Our target was the ubiquitin-binding YukD-like protein from Streptococcus: MAFENIDITIEYQNKQIDLRISRGLTLIRLEELLKELNILEQLGLNEDSDKKWELHLKNKNITVNRFEMLVNFPLGNGDILEIETYDI

Our starting nanobody, numbered sequentially along the chain, was: EVQLVESGGGVVQPGRSLRLSCAASGFTFSKYTMHWVRQAPGKGLEWIGNIPNEAIEFYNPSLKSLVTISRDDSTNTLYLQMNSLRAEDTAIYYCAKNSLPNSVVLGIEGLDYWGKGTLVTVSS

Predicted complex (target, then binder):
Amino acid sequence: MAFENIDITIEYQNKQIDLRISRGLTLIRLEELLKELNILEQLGLNEDSDKKWELHLKNKNITVNRFEMLVNFPLGNGDILEIETYDI
Amino acid sequence: EVQLVESGGGVVQPGRSLRLSCAASGFTFSKYTMHWVRQAPGKGLEWIGNIPNEAIEFYNPSLKSLVTISRDDSTNTLYLQMNSLRAEDTAIYYCAKNSLPNSVVLGIEGLDYWGKGTLVTVSS
Repeated sequence: MAFENIDITIEYQNKQIDLRISRGLTLIRLEELLKELNILEQLGLNEDSDKKWELHLKNKNITVNRFEMLVNFPLGNGDILEIETYDI
Repeated sequence: EVQLVESGGGVVQPGRSLRLSCAASGFTFSKYTMHWVRQAPGKGLEWIGNIPNEAIEFYNPSLKSLVTISRDDSTNTLYLQMNSLRAEDTAIYYCAKNSLPNSVVLGIEGLDYWGKGTLVTVSS
């Protein structure tokens, strides 16, 4: 089954990165890719590794299952996924 | 020895499309993020975007509506599709390799090997 791509923005504080990704990814797999690819450093996040972080859908009041594929989310082109940090 | 060879440049009319290719050899292509960078006459280097794998692409926000980056790991080839070309898109286009495997930089710092470039001239 082929999954369409989607254009999204990852945001942390006042920095943004524009991505094109497959809707066949899960949210948690997207988080893993961002970590593995060292993208968080570009957003100014991972200089301090004592904090956990998660992606959250900005400006939509919807609870999401992090283990489901993005194709099952109300996520559209131009939507923003916000990085939120919290202490372990 | 790492080699990157761009092709597909030339003279095109405004509003047309062009697809550039970059043939890679001398490293395990599938393990590295590949980048496109351009340099217009008299200007500095401008990062276009990159593609670390088939699942994700990163773009310069000012260019993302004009370009699509793709890769074919079975042929060790990187591509840049450019649409609706304008005179200001006249530049030498370079492909470049991320210095470290399985990582990404969002810009031109950390790119260890560059091709010699292919010239694209957009003129009437």

The structures and binding effects you'll meet here were a prediction model's plausible guesses, not measurements.

## Candidate 1: V104->L

We began in the binder's CDR3 with V104->L. The valine lay against target L37 and I39, and its backbone hydrogen-bonded to that of L37. The variant was predicted to bind less avidly than the baseline, our best design so far. It could not be placed reliably on the target, so we could only suspect that leucine was too long for this spot.

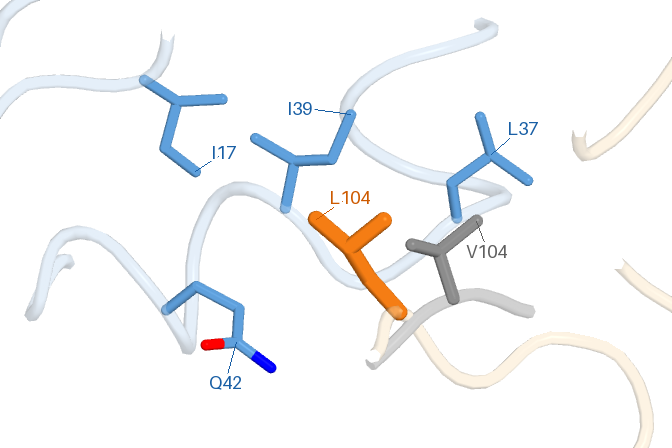
V104->L beside target L37, I39 and Q42, with the old side chain gray, the new one orange and target residues blue. Each close-up shows one of several predicted models, with close polar atoms joined by dashes; the text follows the consensus of the predictions, so the two can differ.

## Candidate 2: F58->Y

In CDR2, F58->Y added a hydroxyl to a ring nestled among target I17, L19 and I39. The prediction marked it as affinity-reducing. No trustworthy arrangement of the complex emerged, but a polar group was plausibly unwelcome among those hydrocarbon side chains.

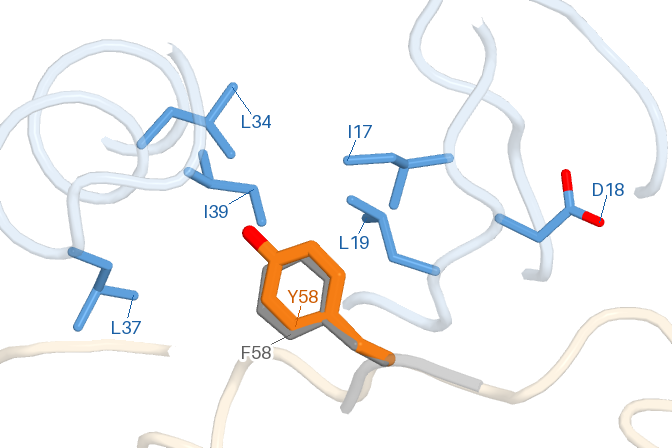
F58->Y near target I17, L19 and I39.

## Candidate 3: P52->G

P52->G removed a CDR2 proline that rested on target L37. This was flagged as a possible affinity loss. The binding geometry was uncertain, though glycine may have both given up the contact and loosened the loop.

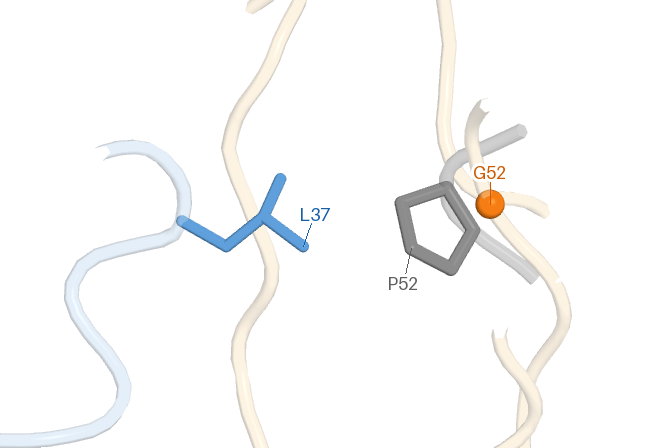
P52->G next to target L37.

## Candidate 4: E57->H

Next came E57->H in CDR2, where the glutamate lay along target R20, their backbones hydrogen-bonded. Following this substitution, the modelled complex was about equally stable, and the baseline stood. Histidine lost the packing, as did binder V104 against target L37, but the backbone bond to R20 survived and perhaps mattered more.

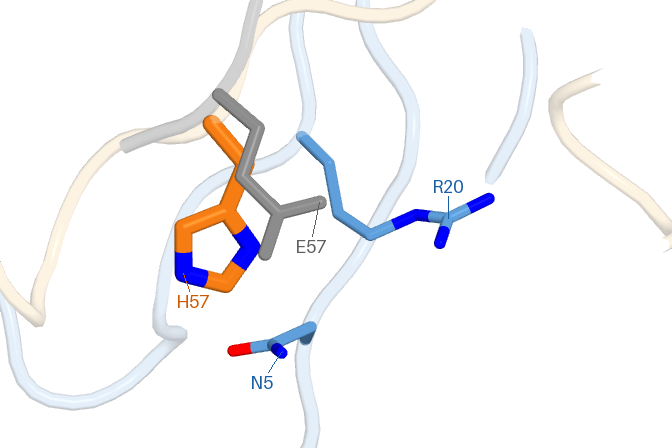
E57->H with target N5 and R20.

## Candidate 5: Y59->F

Y59->F took the hydroxyl off a CDR2 tyrosine that leaned on target R20 and hydrogen-bonded to it. When it was introduced, the predicted complex was far tighter, and this became the baseline.

The ring now touched target D7, D18, L19 and R20. Binder I56 reached target L33, although framework K64 lost its salt bridge to target D18. Without its hydroxyl, the ring apparently settled more broadly onto the target's strands, which may have outweighed the lost polar interactions.

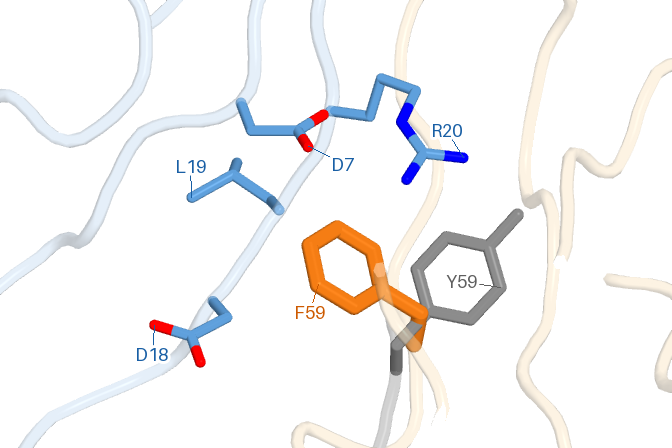
Y59->F among target D7, D18, L19 and R20.

## Candidate 6: I56->V

I56->V trimmed a carbon from a CDR2 side chain touching target L30 and L33. We were left with a variant expected to bind less avidly than the baseline. Valine met target I21 instead, so the cost probably came from losing reach to those leucines.

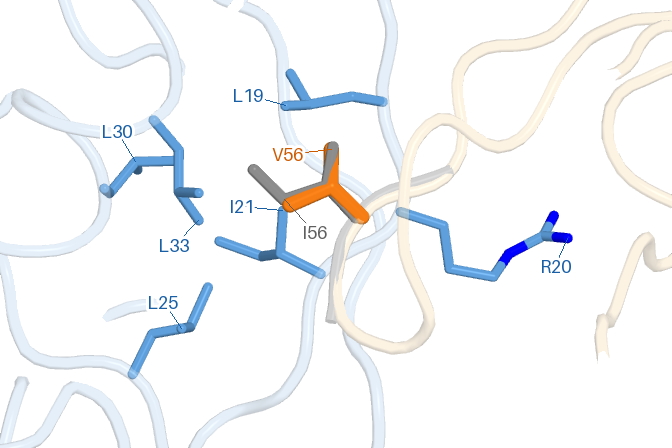
I56->V near target I21, L30 and L33.

## Candidate 7: A55->S, E57->Q, F59->Y, E109->S

Here A55->S, E57->Q and the reversal F59->Y in CDR2 accompanied E109->S in CDR3. A55 had touched target L25 and bonded to the backbone of target S22. E57 had formed a salt bridge with target R20, F59 had its broad footprint, and E109 had no lasting partner. The set was computed to be affinity-reducing and was dropped.

S55 kept alanine's contacts, Q57 lost the salt bridge, and S109 stayed unengaged. Y59 retreated to R20, and binder I56 let go of target L33. Restoring tyrosine was a likely cause, given candidate 5, though the others could have contributed.

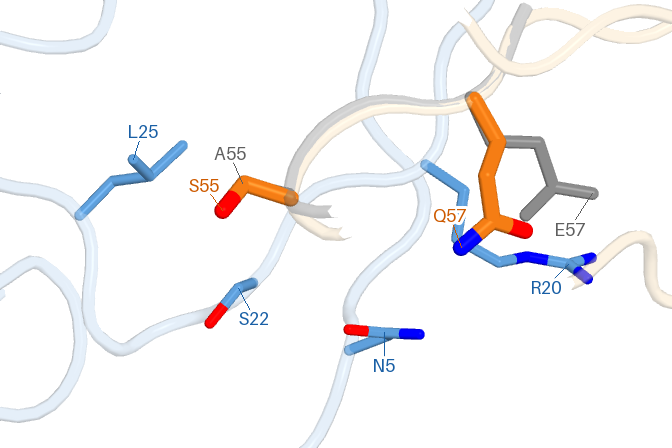
A55->S and E57->Q with target R20, S22 and L25.

## Candidate 8: P52->A, N53->I, I56->V, E57->M

CDR2 then received P52->A, N53->I, I56->V and E57->M together. On the target, P52 had touched L37, N53 had grazed L33, I56 had met L30 and L33, and E57 had paired with R20. The prediction flagged an affinity gain, and all four entered the baseline.

A52 still touched target L37, I53 covered L33 and L37, and V56 met I21 and L37. M57 held R20 without the salt bridge. Binder E54 gained one with target R29, while binder A55 lost its hold on target S22 and L25. More hydrophobic coverage of the helix may have offset the valine, which was unfavorable alone, but no single substitution could take the credit.

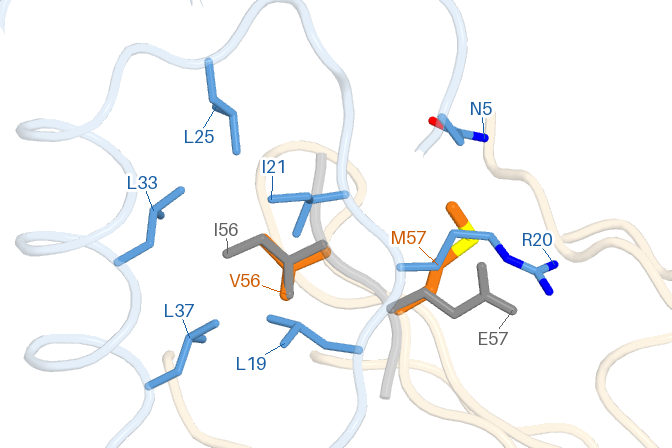
I56->V and E57->M near target R20, I21, L33 and L37.

## Candidate 9: A55->S

A55->S now came alone, at an alanine that only skimmed target R20 and I21. Afterward, the computed complex was about as stable, so alanine stayed. Serine merely brushed R20, suggesting that its hydroxyl had little to engage.

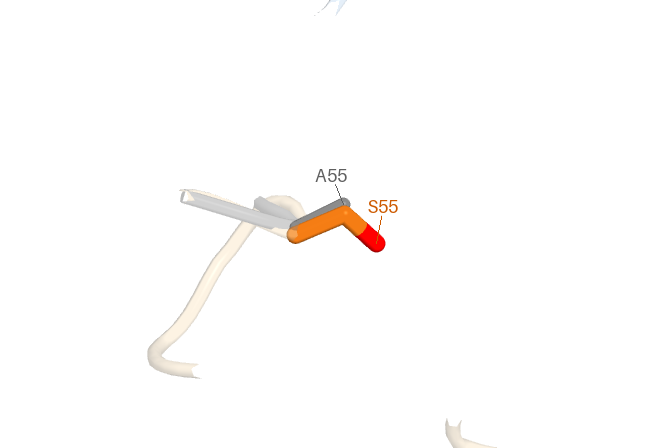
A55->S, with no target residue close enough to draw.

## Candidate 10: I53->E, E54->L, F59->L, S103->R

This candidate combined I53->E, E54->L, F59->L and, in CDR3, S103->R. I53 had covered target L33 and L37, E54 had paired with target R29, F59 had rested on target R20, and S103 had grazed L37. With these introduced, the predicted complex was far weaker.

E53 kept its packing but brought a negative charge near target E36. L54 traded the salt bridge for nonpolar contacts, L59 scarcely reached R20, and R103 found little to hold. Repulsion, lost charge pairing and the missing ring could all have contributed.

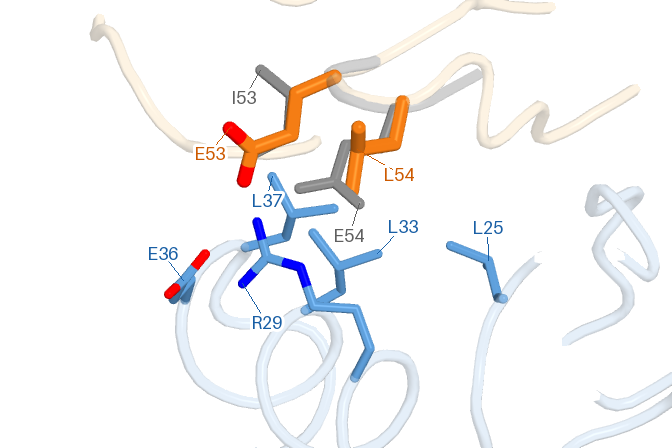
I53->E and E54->L facing target R29, L33, E36 and L37.

## Candidate 11: L100->N

L100->N changed a CDR3 residue with no persistent target contact. The variant was expected to bind about as well as the baseline, and it was not kept. Asparagine found no partner either, which probably explained the indifference.

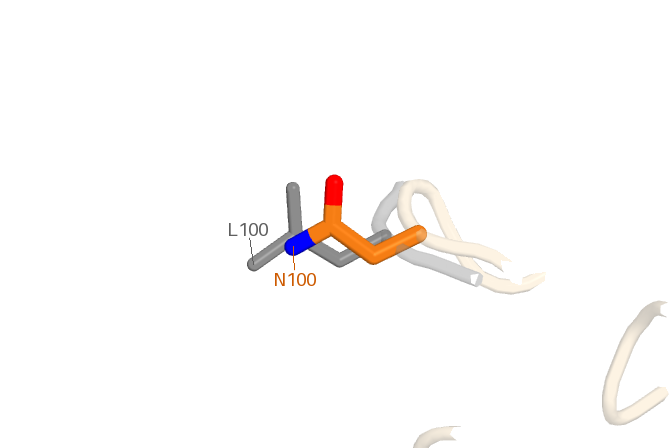
L100->N, with no target residue within drawing range.

## Candidate 12: N102->I

Nearby, N102->I replaced an asparagine that only brushed target E36 and L37. It was predicted to be affinity-enhancing and joined the baseline. Isoleucine settled against E36, presumably on its carbon stem. Notice that even a charged residue offers some nonpolar surface.

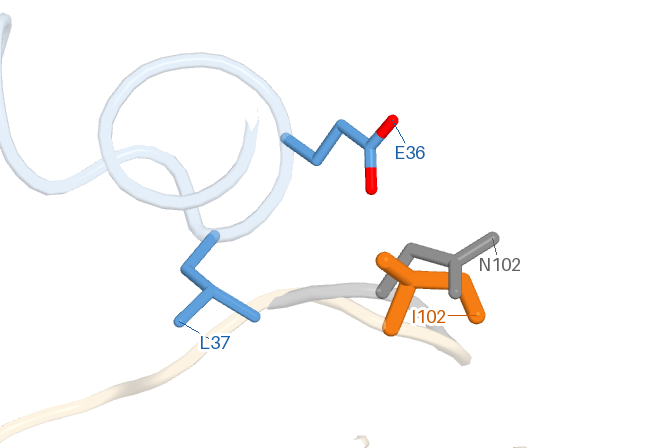
N102->I beside target E36 and L37.

## Candidate 13: V56->L, M57->Q, F59->P, L106->F

V56->L, M57->Q and F59->P arrived with L106->F in CDR3. V56 had touched target I21 and L37, M57 and F59 had both held target R20, and L106 had met target I17 and Q42. The flag here was for a large predicted affinity loss.

L56 shifted to target L19 and L33, Q57 preserved methionine's contacts, and F106 added target I39. P59 left R20 and hardly reached target D18. Proline removed the aromatic surface and may have strained the backbone, but its effect was not isolated.

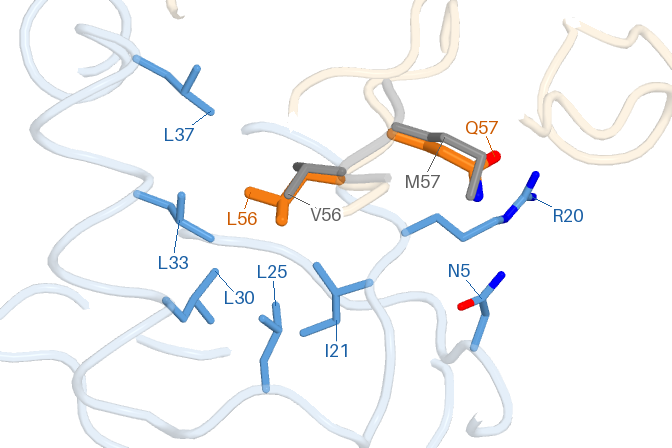
V56->L and M57->Q near target R20, I21, L33 and L37.

## Candidate 14: V56->L, F59->V, I102->L, S103->D

Next, V56->L was combined with F59->V, I102->L and S103->D. On the target, V56 had engaged I21 and L37, F59 had lain on R20 and I102 on E36, and S103 had skimmed E36 through N38. Following these substitutions, the modelled complex was far less stable.

L56 touched target L19, I21 and L33, and D103 gained a hydrogen bond to N38. But V59 and L102 made only glancing contact, binder A52 lost target L37, and binder V104 lost target I39. The new interactions apparently could not repay such widespread loosening.

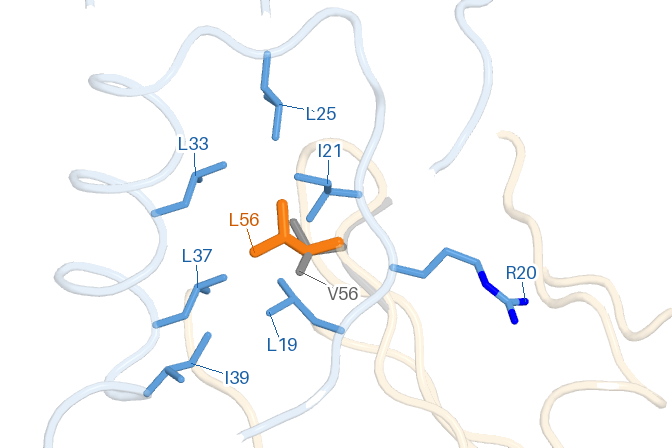
V56->L among target L19, I21, L33 and L37.

## Candidate 15: S103->Y

S103->Y put a large ring where serine had lightly touched target E36, L37 and N38. With it in place, the predicted complex was essentially no different in strength, and serine stayed. Tyrosine did lie against N38, but covering that polar loop residue seemed to be worth little.

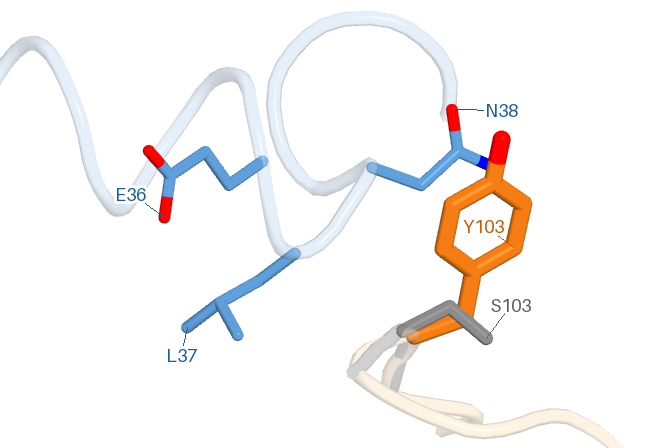
S103->Y alongside target E36, L37 and N38.

## Candidate 16: A52->E, E54->D, F58->Y, V104->L

Here we had A52->E, E54->D, F58->Y and V104->L. A52 had touched target L37, E54 had paired with target R29, F58 had sat among target I17, L19 and I39, and V104 had engaged target L37, I39 and Q42. This variant was predicted to bind far less avidly than the baseline.

There was no dependable structure to explain why. Two of these substitutions had already been unfavorable alone, and a charge beside L37 or a shorter reach toward R29 may have added to the cost.

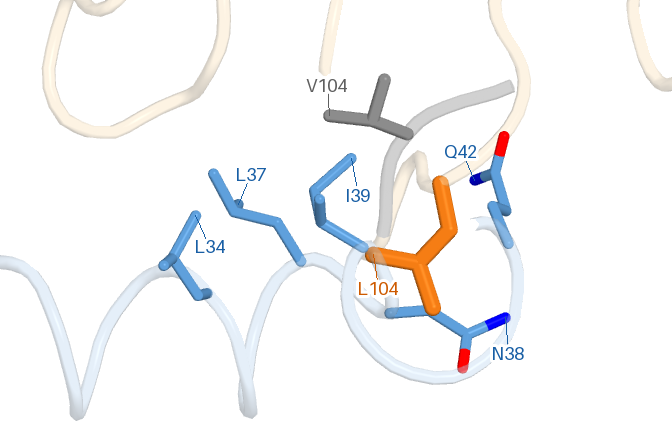
V104->L, laid onto the earlier design's pose, near target L37, I39 and Q42.

## What the predictions favored

The best design was candidate 12, predicted to bind far better than the start, with a confidently modelled interface. It carried P52->A, N53->I, I56->V, E57->M, Y59->F and N102->I: EVQLVESGGGVVQPGRSLRLSCAASGFTFSKYTMHWVRQAPGKGLEWIGNIAIEAVMFFNPSLKSLVTISRDDSTNTLYLQMNSLRAEDTAIYYCAKNSLPISVVLGIEGLDYWGKGTLVTVSS

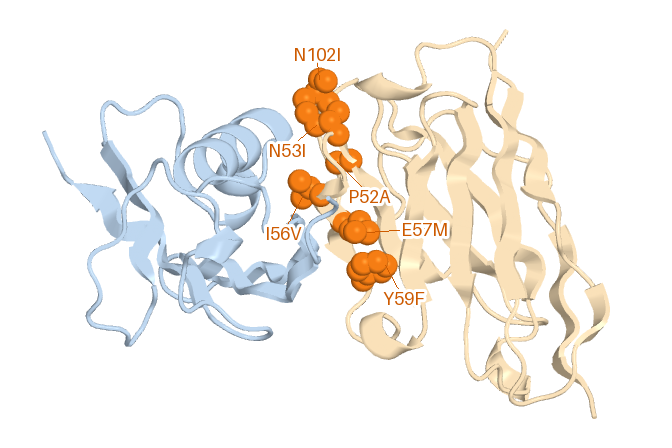
The whole final complex, with the target pale blue, the binder pale orange and side chains that differ from the start as orange spheres.

So what did this target want? Along its strands, the predictions favored phenylalanine at binder positions 58 and 59, the first among target I17, L19 and I39, the second on target R20. Binder position 57 supplied a backbone bond to R20 with varied side chains, and framework K64 paired with target D18.

Around the target's helical surface, they favored nonpolar binder residues: A52, I53, V56 and V104 around target L37, I102 on target E36, and L106 by target Q42. Binder E54 complemented target R29, although support for positions 53 and 54 came only from combined substitutions.

The things to avoid were tyrosine at binder position 58 or 59, glycine at 52 and leucine at 104. Less certainly, so were losing the ring at 59, leucine at 56 and an acid near target E36. Single substitutions at the binder's fringe, positions 55, 100 and 103, made little predicted difference.